The target is a DUF3617 family protein from Agrobacterium: MGYLKTTVAVAAFSLVFVGTFASANEDSILGTWRGKYAESCKAVEDVTTEHFIKIGKNKTIGYEGECDVIRQTKKQGVHELQILCEAEGETVRDTLKIKVFSRDQISINGETYDRCK

The starting binder is a nanobody: EVQLVESGGGLVEAGGSLRLSCVASGLTFSTYALAWFRQVPGQEREFVSHISSKGGRTYYADSVKGRFTISRDNAKNAMYLQMNELKPDDTAVYYCAAGNPAFPLLTTESDNIFWGQGTQVTVSS

This is the structural model for those sequences.
Amino acid sequence: MGYLKTTVAVAAFSLVFVGTFASANEDSILGTWRGKYAESCKAVEDVTTEHFIKIGKNKTIGYEGECDVIRQTKKQGVHELQILCEAEGETVRDTLKIKVFSRDQISINGETYDRCK
Amino acid sequence: EVQLVESGGGLVEAGGSLRLSCVASGLTFSTYALAWFRQVPGQEREFVSHISSKGGRTYYADSVKGRFTISRDNAKNAMYLQMNELKPDDTAVYYCAAGNPAFPLLTTESDNIFWGQGTQVTVSS
């Protein structure tokens, strides 16, 4: 009867948890990001520019509105966010493709954005 | 069905002016941010200008800043591009585009949801 050793082998699946410890980097797209037409992060803070996006776990926030993140996938280091945005009582569906270059620089749909703190 | 229809392109001498128009059907422009792009054969579409959904904010590519003016008339479901001091390098097919107003700016092709068919602008020297 393999109860004792098979149960211990299943408990040894705790060694298979290595992947859970290694997955902490997915949040690298979270934050406030300015594009090239935003002169500074102060312009973003003061809302004197439209060229910024704030990326949270469940929402993106731009100048004229916000979107719900309804699905997120990651493939070969590229994040793909399915977003649902509300504007003027209408719903707009869209997709963001995000590449991470560093902790302070990403691209969104092929355009470079710099992190604001 | 959504259609964006550009007009006002044509042949013009360098230093001249043109005004492009884009009229939408099947789509209410006031719920979208709008942009103009241009394309030279064999190249990717290039950002020209952006206007916010309510028209309060405008942005221009460096190559056209000071010469081009974007505007919109939401009551007419229309967008315009006034093009002054035209140069041979402005020769391209010009596209009207509409995109998510919650996006930062519509500066790349993939930022936009709906596209017009394009209108040719040719600037001779």

The site spans several strands and loops of the target, mixing acidic residues such as Glu50, Glu64 and Glu90 with nonpolar ones such as Ile53, Val92 and Leu96. All three CDRs of the nanobody take part. Numbering is sequential along each chain, not by an antibody scheme. All structures and binding outcomes here are computed, not measured.

Each candidate is built on the best design so far, the incumbent, and compared with it. Swaps always refer to the nanobody.

The first candidate combines T28F in CDR1 with S52W in CDR2. Thr28 only grazes target Glu90, and Ser52 brushes target Glu50 and Glu64. The pair is predicted to be tolerated but brings no gain, so the starting design stays. Neither aromatic ring can be placed reliably, which leaves their roles unknown.

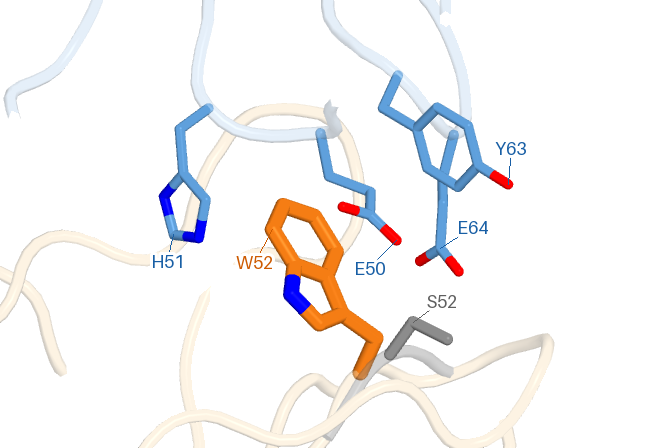
S52W with target Glu50, His51, Tyr63 and Glu64, showing the old side chain in gray, the new one in orange and the target in blue. The close-ups each come from a single predicted structure, whose polar contacts are dashed; the text goes by what most predictions agree on, which may be fewer bonds.

Next come N100K and T108M, both in CDR3. Asn100 rests against target Cys85 and Val92, while Thr108 hydrogen-bonds to the backbone of target Asn109 and touches target Glu111. This candidate is expected to be a weaker binder and is dropped. Longer side chains may fit poorly here, but there is no dependable structure, and neither swap can be singled out.

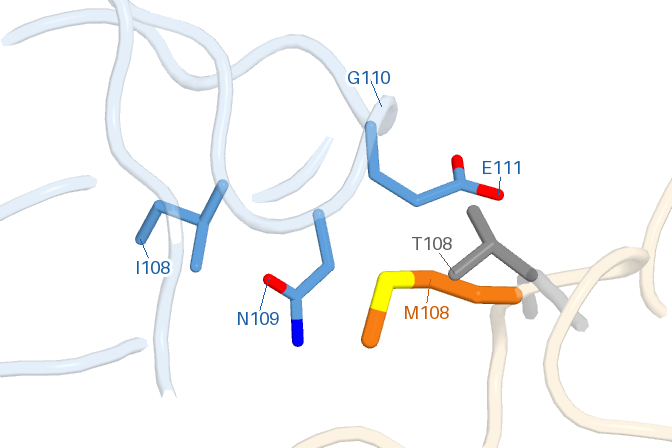
T108M beside target Ile108, Asn109, Gly110 and Glu111.

Another candidate pairs R57S in CDR2 with P104T in CDR3. Arg57 lies against target Glu50 and Tyr63, hydrogen-bonding to that tyrosine and to the backbone of target Thr48. Pro104 sits among target His51, Phe52, Ile53 and Tyr113. The modelled interface holds about level, and the incumbent stays. Ser57 now bonds to target Glu50, while Thr104 bonds to the same residue's backbone and touches target Tyr63. The new contacts may roughly repay the lost ones.

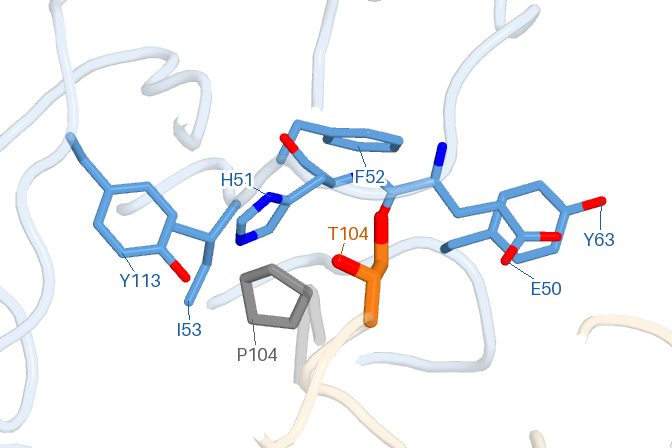
P104T among target Glu50, His51, Phe52, Ile53, Tyr63 and Tyr113.

T108H alone replaces the threonine that meets target Asn109 and Glu111. It is predicted to be harmless, without enough benefit to be kept. The histidine's placement is uncertain, but the result suggests that threonine is not essential here.

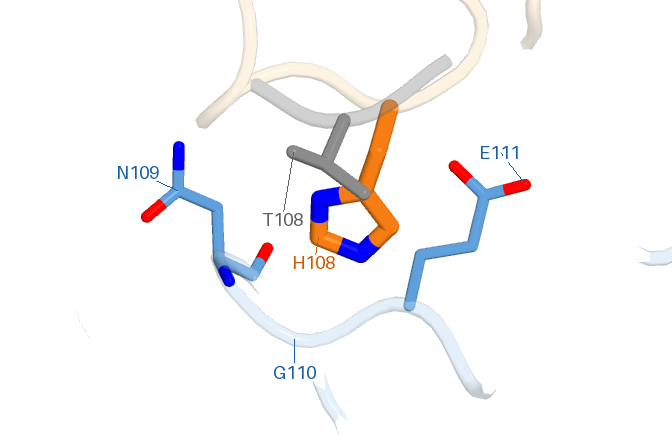
T108H next to target Asn109, Gly110 and Glu111.

R57I puts a branched hydrocarbon in place of the arginine bonded to target Thr48 and Tyr63. Predicted binding is about the same, and the swap is set aside. Ile57 lies against target Thr49, Glu50 and Tyr63, and nanobody His50 gains a hydrogen bond to target Glu50, which may offset the arginine's lost bonds.

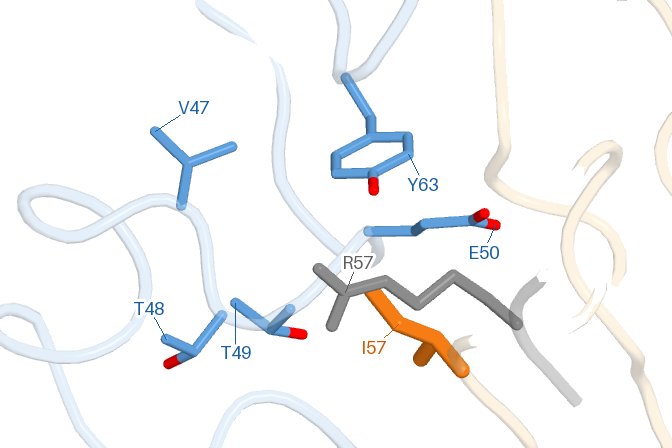
R57I with target Val47, Thr48, Thr49, Glu50 and Tyr63.

P101G and T108P together remove one CDR3 proline and add another. Pro101 touches target Ala87, and Thr108 bonds to the backbone of target Asn109. The combination is predicted to be harmful and is discarded. No trustworthy arrangement emerges. Glycine frees a backbone and proline restricts it, so the loop may change shape, though either swap could be responsible.

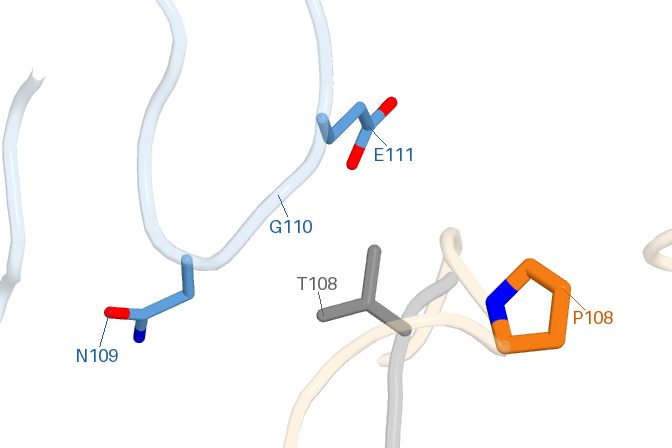
T108P alongside target Asn109, Gly110 and Glu111.

D111S changes a CDR3 aspartate that hydrogen-bonds to target Asn109 and lies near target Glu111. The modelled interface improves, and this candidate becomes the incumbent. Ser111 bonds to different partners, target Asp94 and the backbone of target Thr95. The likely reason is that a small neutral hydroxyl relieves repulsion from an acidic surface while still forming hydrogen bonds.

Contacts change elsewhere too. Nanobody His50 gains a bond to target Glu50, and nanobody Tyr59 gains bonds to target Thr49 and the backbone of target His51. In CDR3, Ala102 loses its packing against target Gly65, and Pro104 leaves target Phe52 and Tyr113.

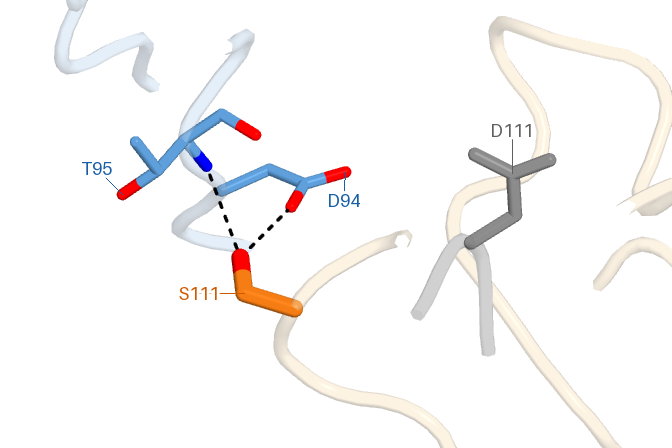
D111S with target Asp94 and Thr95, the old binder laid onto the new pose.

S111E then replaces that serine, bonded to target Asp94 and Thr95, with glutamate. The result is expected to be a far weaker binder, so serine stays. The variant has no reliable pose, but a longer, negative side chain would plausibly be both crowded and repelled near target Asp94 and Glu111.

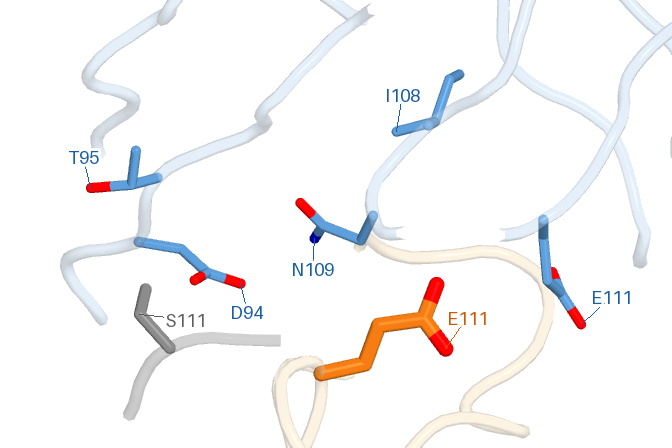
S111E laid onto the earlier design's pose, with target Asp94, Thr95, Ile108, Asn109 and Glu111.

L106F enlarges a CDR3 leucine nestled against target Tyr37, His51 and Glu111. The modelled interface deteriorates, and leucine is retained. Phe106 still meets target Tyr37 and His51 but loses the glutamate. Nanobody Phe47 gains contact with target Tyr37, yet nanobody Tyr59 loses its hold on target His51, and nanobody Tyr60 loses its backbone bond to target Tyr37. The ring seems to fit only at its neighbours' expense.

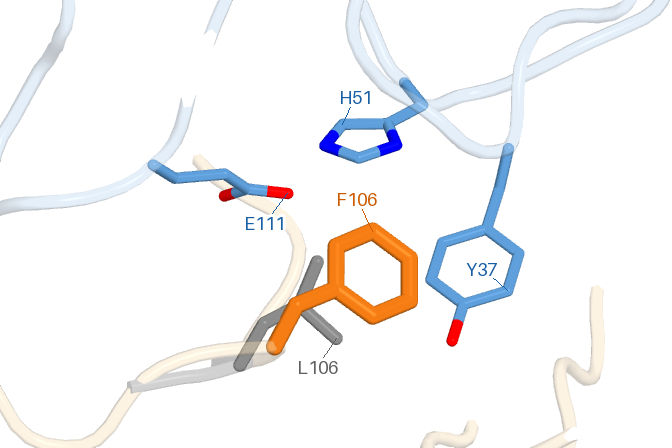
L106F against target Tyr37, His51 and Glu111.

S111Y trades the serine facing target Asp94 and Thr95 for a hydroxyl carried on an aromatic ring. It is predicted to be severely damaging and is rejected. With no credible structure the cause is a guess, but tyrosine is neutral, so size probably matters here as well as charge.

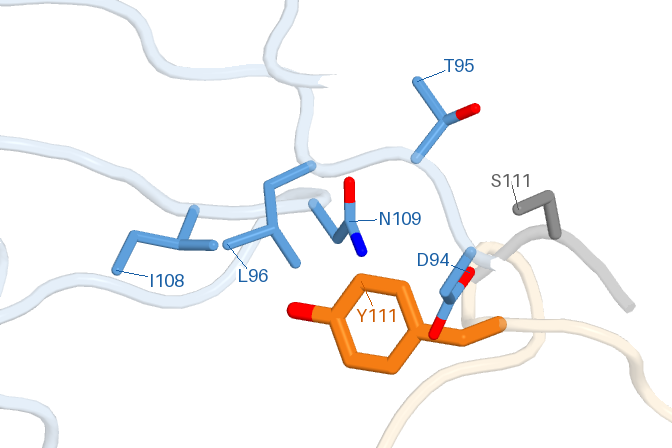
S111Y laid onto the earlier design's pose, with target Asp94, Thr95, Leu96, Ile108 and Asn109.

Y59G removes a CDR2 side chain that lies against target Tyr37, Glu50 and His51. Tyr59 also hydrogen-bonds to target Thr49 and to the target backbone at Glu50 and His51. The modelled interface deteriorates sharply, and tyrosine stays. The variant cannot be positioned with confidence, but glycine has nothing to replace the ring or its hydroxyl, which suggests that Tyr59 is an anchor.

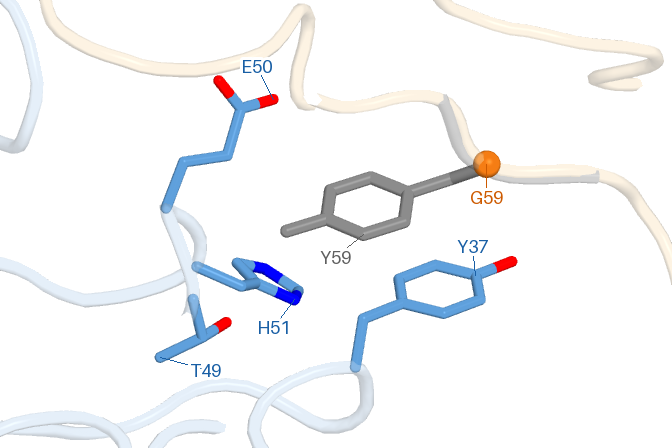
Y59G laid onto the earlier design's pose, with target Tyr37, Thr49, Glu50 and His51.

The next candidate joins Y32R in CDR1 with R57I. In the incumbent, Tyr32 only skims target Glu90. Arg57 bonds to the target backbone at Val47 and Thr48 and lies against target Thr48, Glu50 and Tyr63. The pair is predicted to be harmful and is not kept.

Arg32 forms a salt bridge with target Glu90, Ile57 touches target Thr49, and nanobody Asn112 gains contact with target Asp94. However, nanobody Tyr59 loses its bonds to the target backbone, and nanobody Tyr60 loses its bond to target Tyr37. Those losses may outweigh the salt bridge. R57I alone is neutral in the starting design, so the blame cannot simply go to isoleucine.

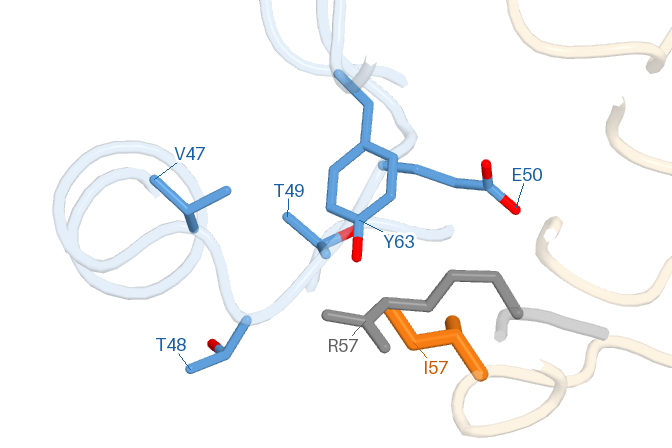
R57I near target Val47, Thr48, Thr49, Glu50 and Tyr63.

Y32K is tried together with T108P. Tyr32 has only its glancing contact with target Glu90, and Thr108 by now has no consistent partner on the target. This candidate is expected to be a stronger binder, and both swaps join D111S in the incumbent. Lys32 forms a salt bridge with target Glu90, while Pro108 makes no lasting contact. The charge pair is the visible gain, but proline might also help by stiffening CDR3, and their contributions cannot be separated.

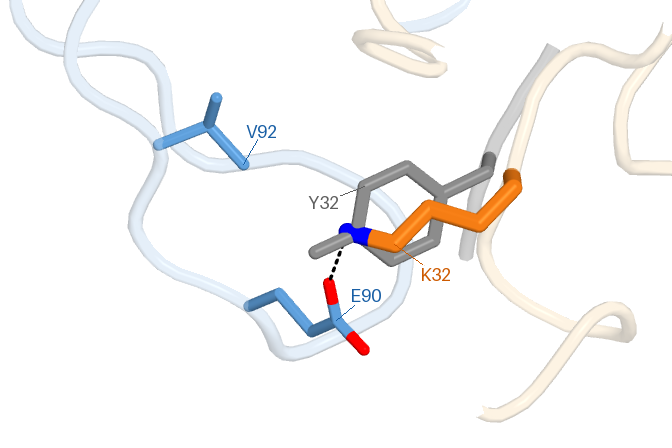
Y32K with target Glu90 and Val92.

R57S returns, this time alone. Here Arg57 bonds to the backbone of target Thr48 and leans on target Glu50. The swap is predicted to be advantageous and is carried forward. Ser57 both touches and hydrogen-bonds to target Glu50, and nanobody His50 now packs against that glutamate too. A small polar residue may let CDR2 settle more closely around it. The earlier R57S candidate, with P104T and a different background, shows no gain, so the benefit appears to depend on context.

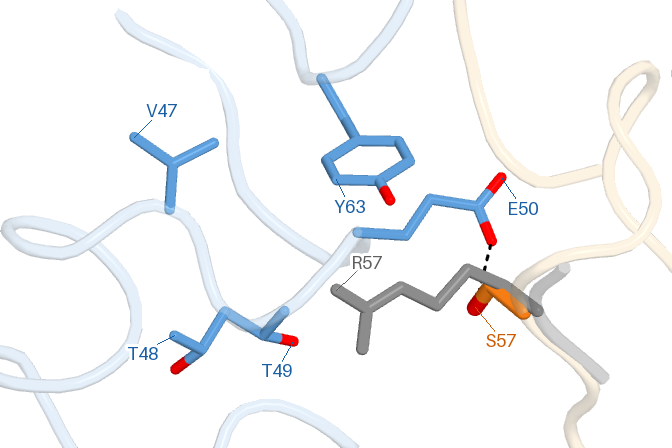
R57S beside target Val47, Thr48, Thr49, Glu50 and Tyr63.

A102I enlarges a CDR3 alanine that is only just within reach of target Gly62, Tyr63, Cys67 and Cys85. It is predicted to be tolerated and no more, leaving the incumbent in place. Ile102 fits against target Gly62, Gly65, Cys67 and Cys85, and its backbone bonds to that of target Tyr63. Nanobody Phe103 meanwhile gains target Gly62 but loses target Leu96, so the extra packing may be cancelled by a shift in its neighbour.

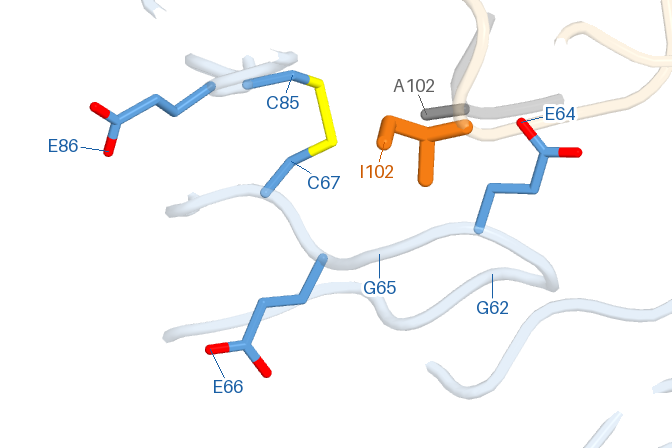
A102I among target Gly62, Gly65, Cys67 and Cys85.

L106R introduces a positive charge where leucine meets target Tyr37, His51 and Glu111. This candidate is expected to be a much weaker binder and is dropped. No dependable pose is available. Taken with L106F, the result suggests that the spot suits leucine's size and nonpolar shape, even with a glutamate nearby.

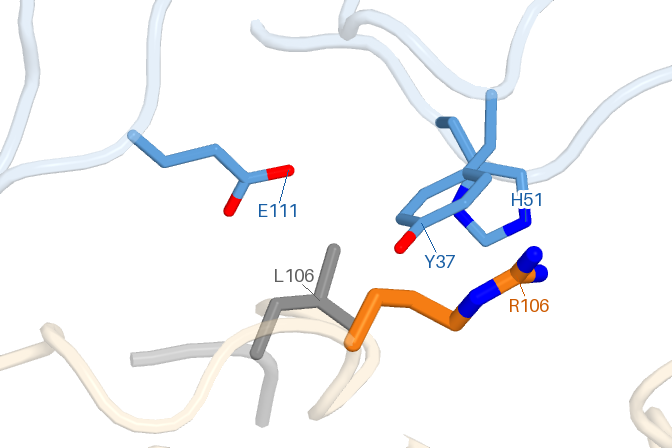
L106R with target Tyr37, His51 and Glu111.

N112F replaces a CDR3 asparagine that hydrogen-bonds to the backbone of target Arg93. The swap is predicted to be very harmful, so asparagine remains. Where the ring would sit is unclear. A phenyl side chain cannot make an amide's hydrogen bonds, and it may be too bulky beside this target strand.

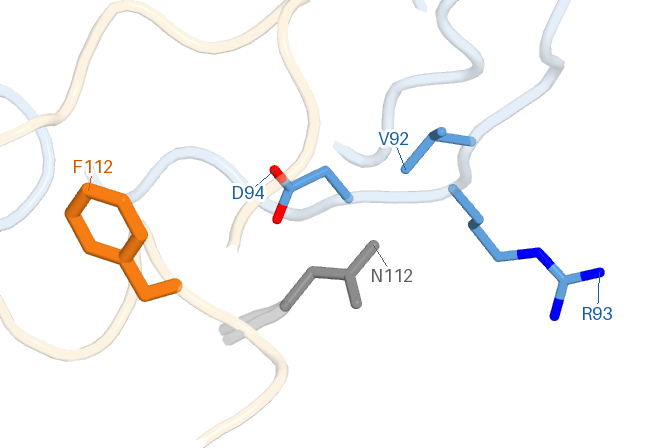
N112F laid onto the earlier design's pose, with target Val92, Arg93 and Asp94.

P104V changes the CDR3 proline that now rests on target Glu50 and His51. The modelled interface deteriorates greatly, and proline is kept. The nanobody shifts, bringing Val104 against target Ile53, Ile108 and Tyr113, and Phe103 against target Gly62 and Glu64. Nanobody His50 loses its hold on target Glu50, and nanobody Ser52 switches its bond from target Glu64 to Glu50. Proline probably helps maintain this particular arrangement. It is not an absolute requirement, since P104T with R57S is tolerated in the starting design.

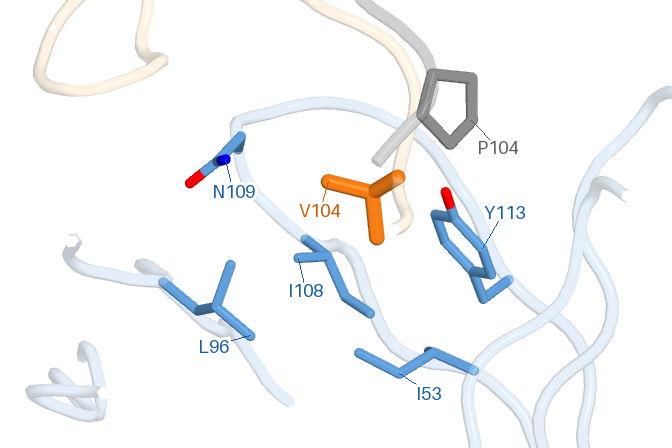
P104V with target Ile53, Leu96, Ile108, Asn109 and Tyr113, the old binder laid onto the new pose.

The best design overall carries Y32K, R57S, T108P and D111S: EVQLVESGGGLVEAGGSLRLSCVASGLTFSTKALAWFRQVPGQEREFVSHISSKGGSTYYADSVKGRFTISRDNAKNAMYLQMNELKPDDTAVYYCAAGNPAFPLLTPESSNIFWGQGTQVTVSS

It is expected to be a far stronger binder than the starting nanobody, and its interface is predicted with confidence.

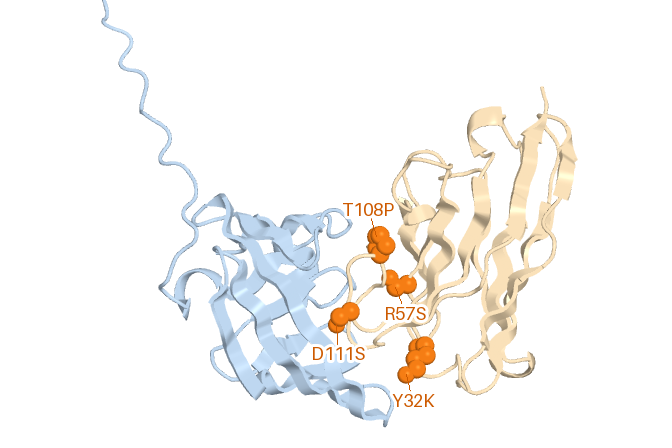
The whole final complex, with the target in pale blue, the binder in pale orange and the side chains that differ from the start as orange spheres.

The predictions favor a binder that meets this target's acidic residues mostly with compact hydrogen-bonding side chains. The clearest cases are nanobody Ser111 at target Asp94 and Thr95, and nanobody Ser57, alongside His50, at target Glu50. In the final model, nanobody Ser52 and Ser53 likewise bond to target Glu64, and nanobody Asn100 to target Asp94. Positive charge has a place where it can pair directly, as nanobody Lys32 and Lys54 do with target Glu90 and Glu88, although the gain with Lys32 is seen only together with Pro108.

They also favor keeping the nanobody residues that fit around target Tyr37, Glu50 and His51: tyrosine at 59 for its ring and hydrogen bonds, leucine at 106 for its nonpolar shape, and proline at 104 in this pose. Asparagine is preferred at nanobody position 112, against the target backbone. Nanobody Phe103 covers the nonpolar patch of target Ile53, Cys67, Ile83 and Leu96, though no swap tests it.

On the same predictions, the things to avoid in the binder are an acid or a large ring at 111, phenylalanine or arginine at 106, phenylalanine at 112, valine at 104 and loss of the side chain at 59. Extra bulk at 102 brings no predicted gain, so a new contact is best judged together with what its neighbours give up.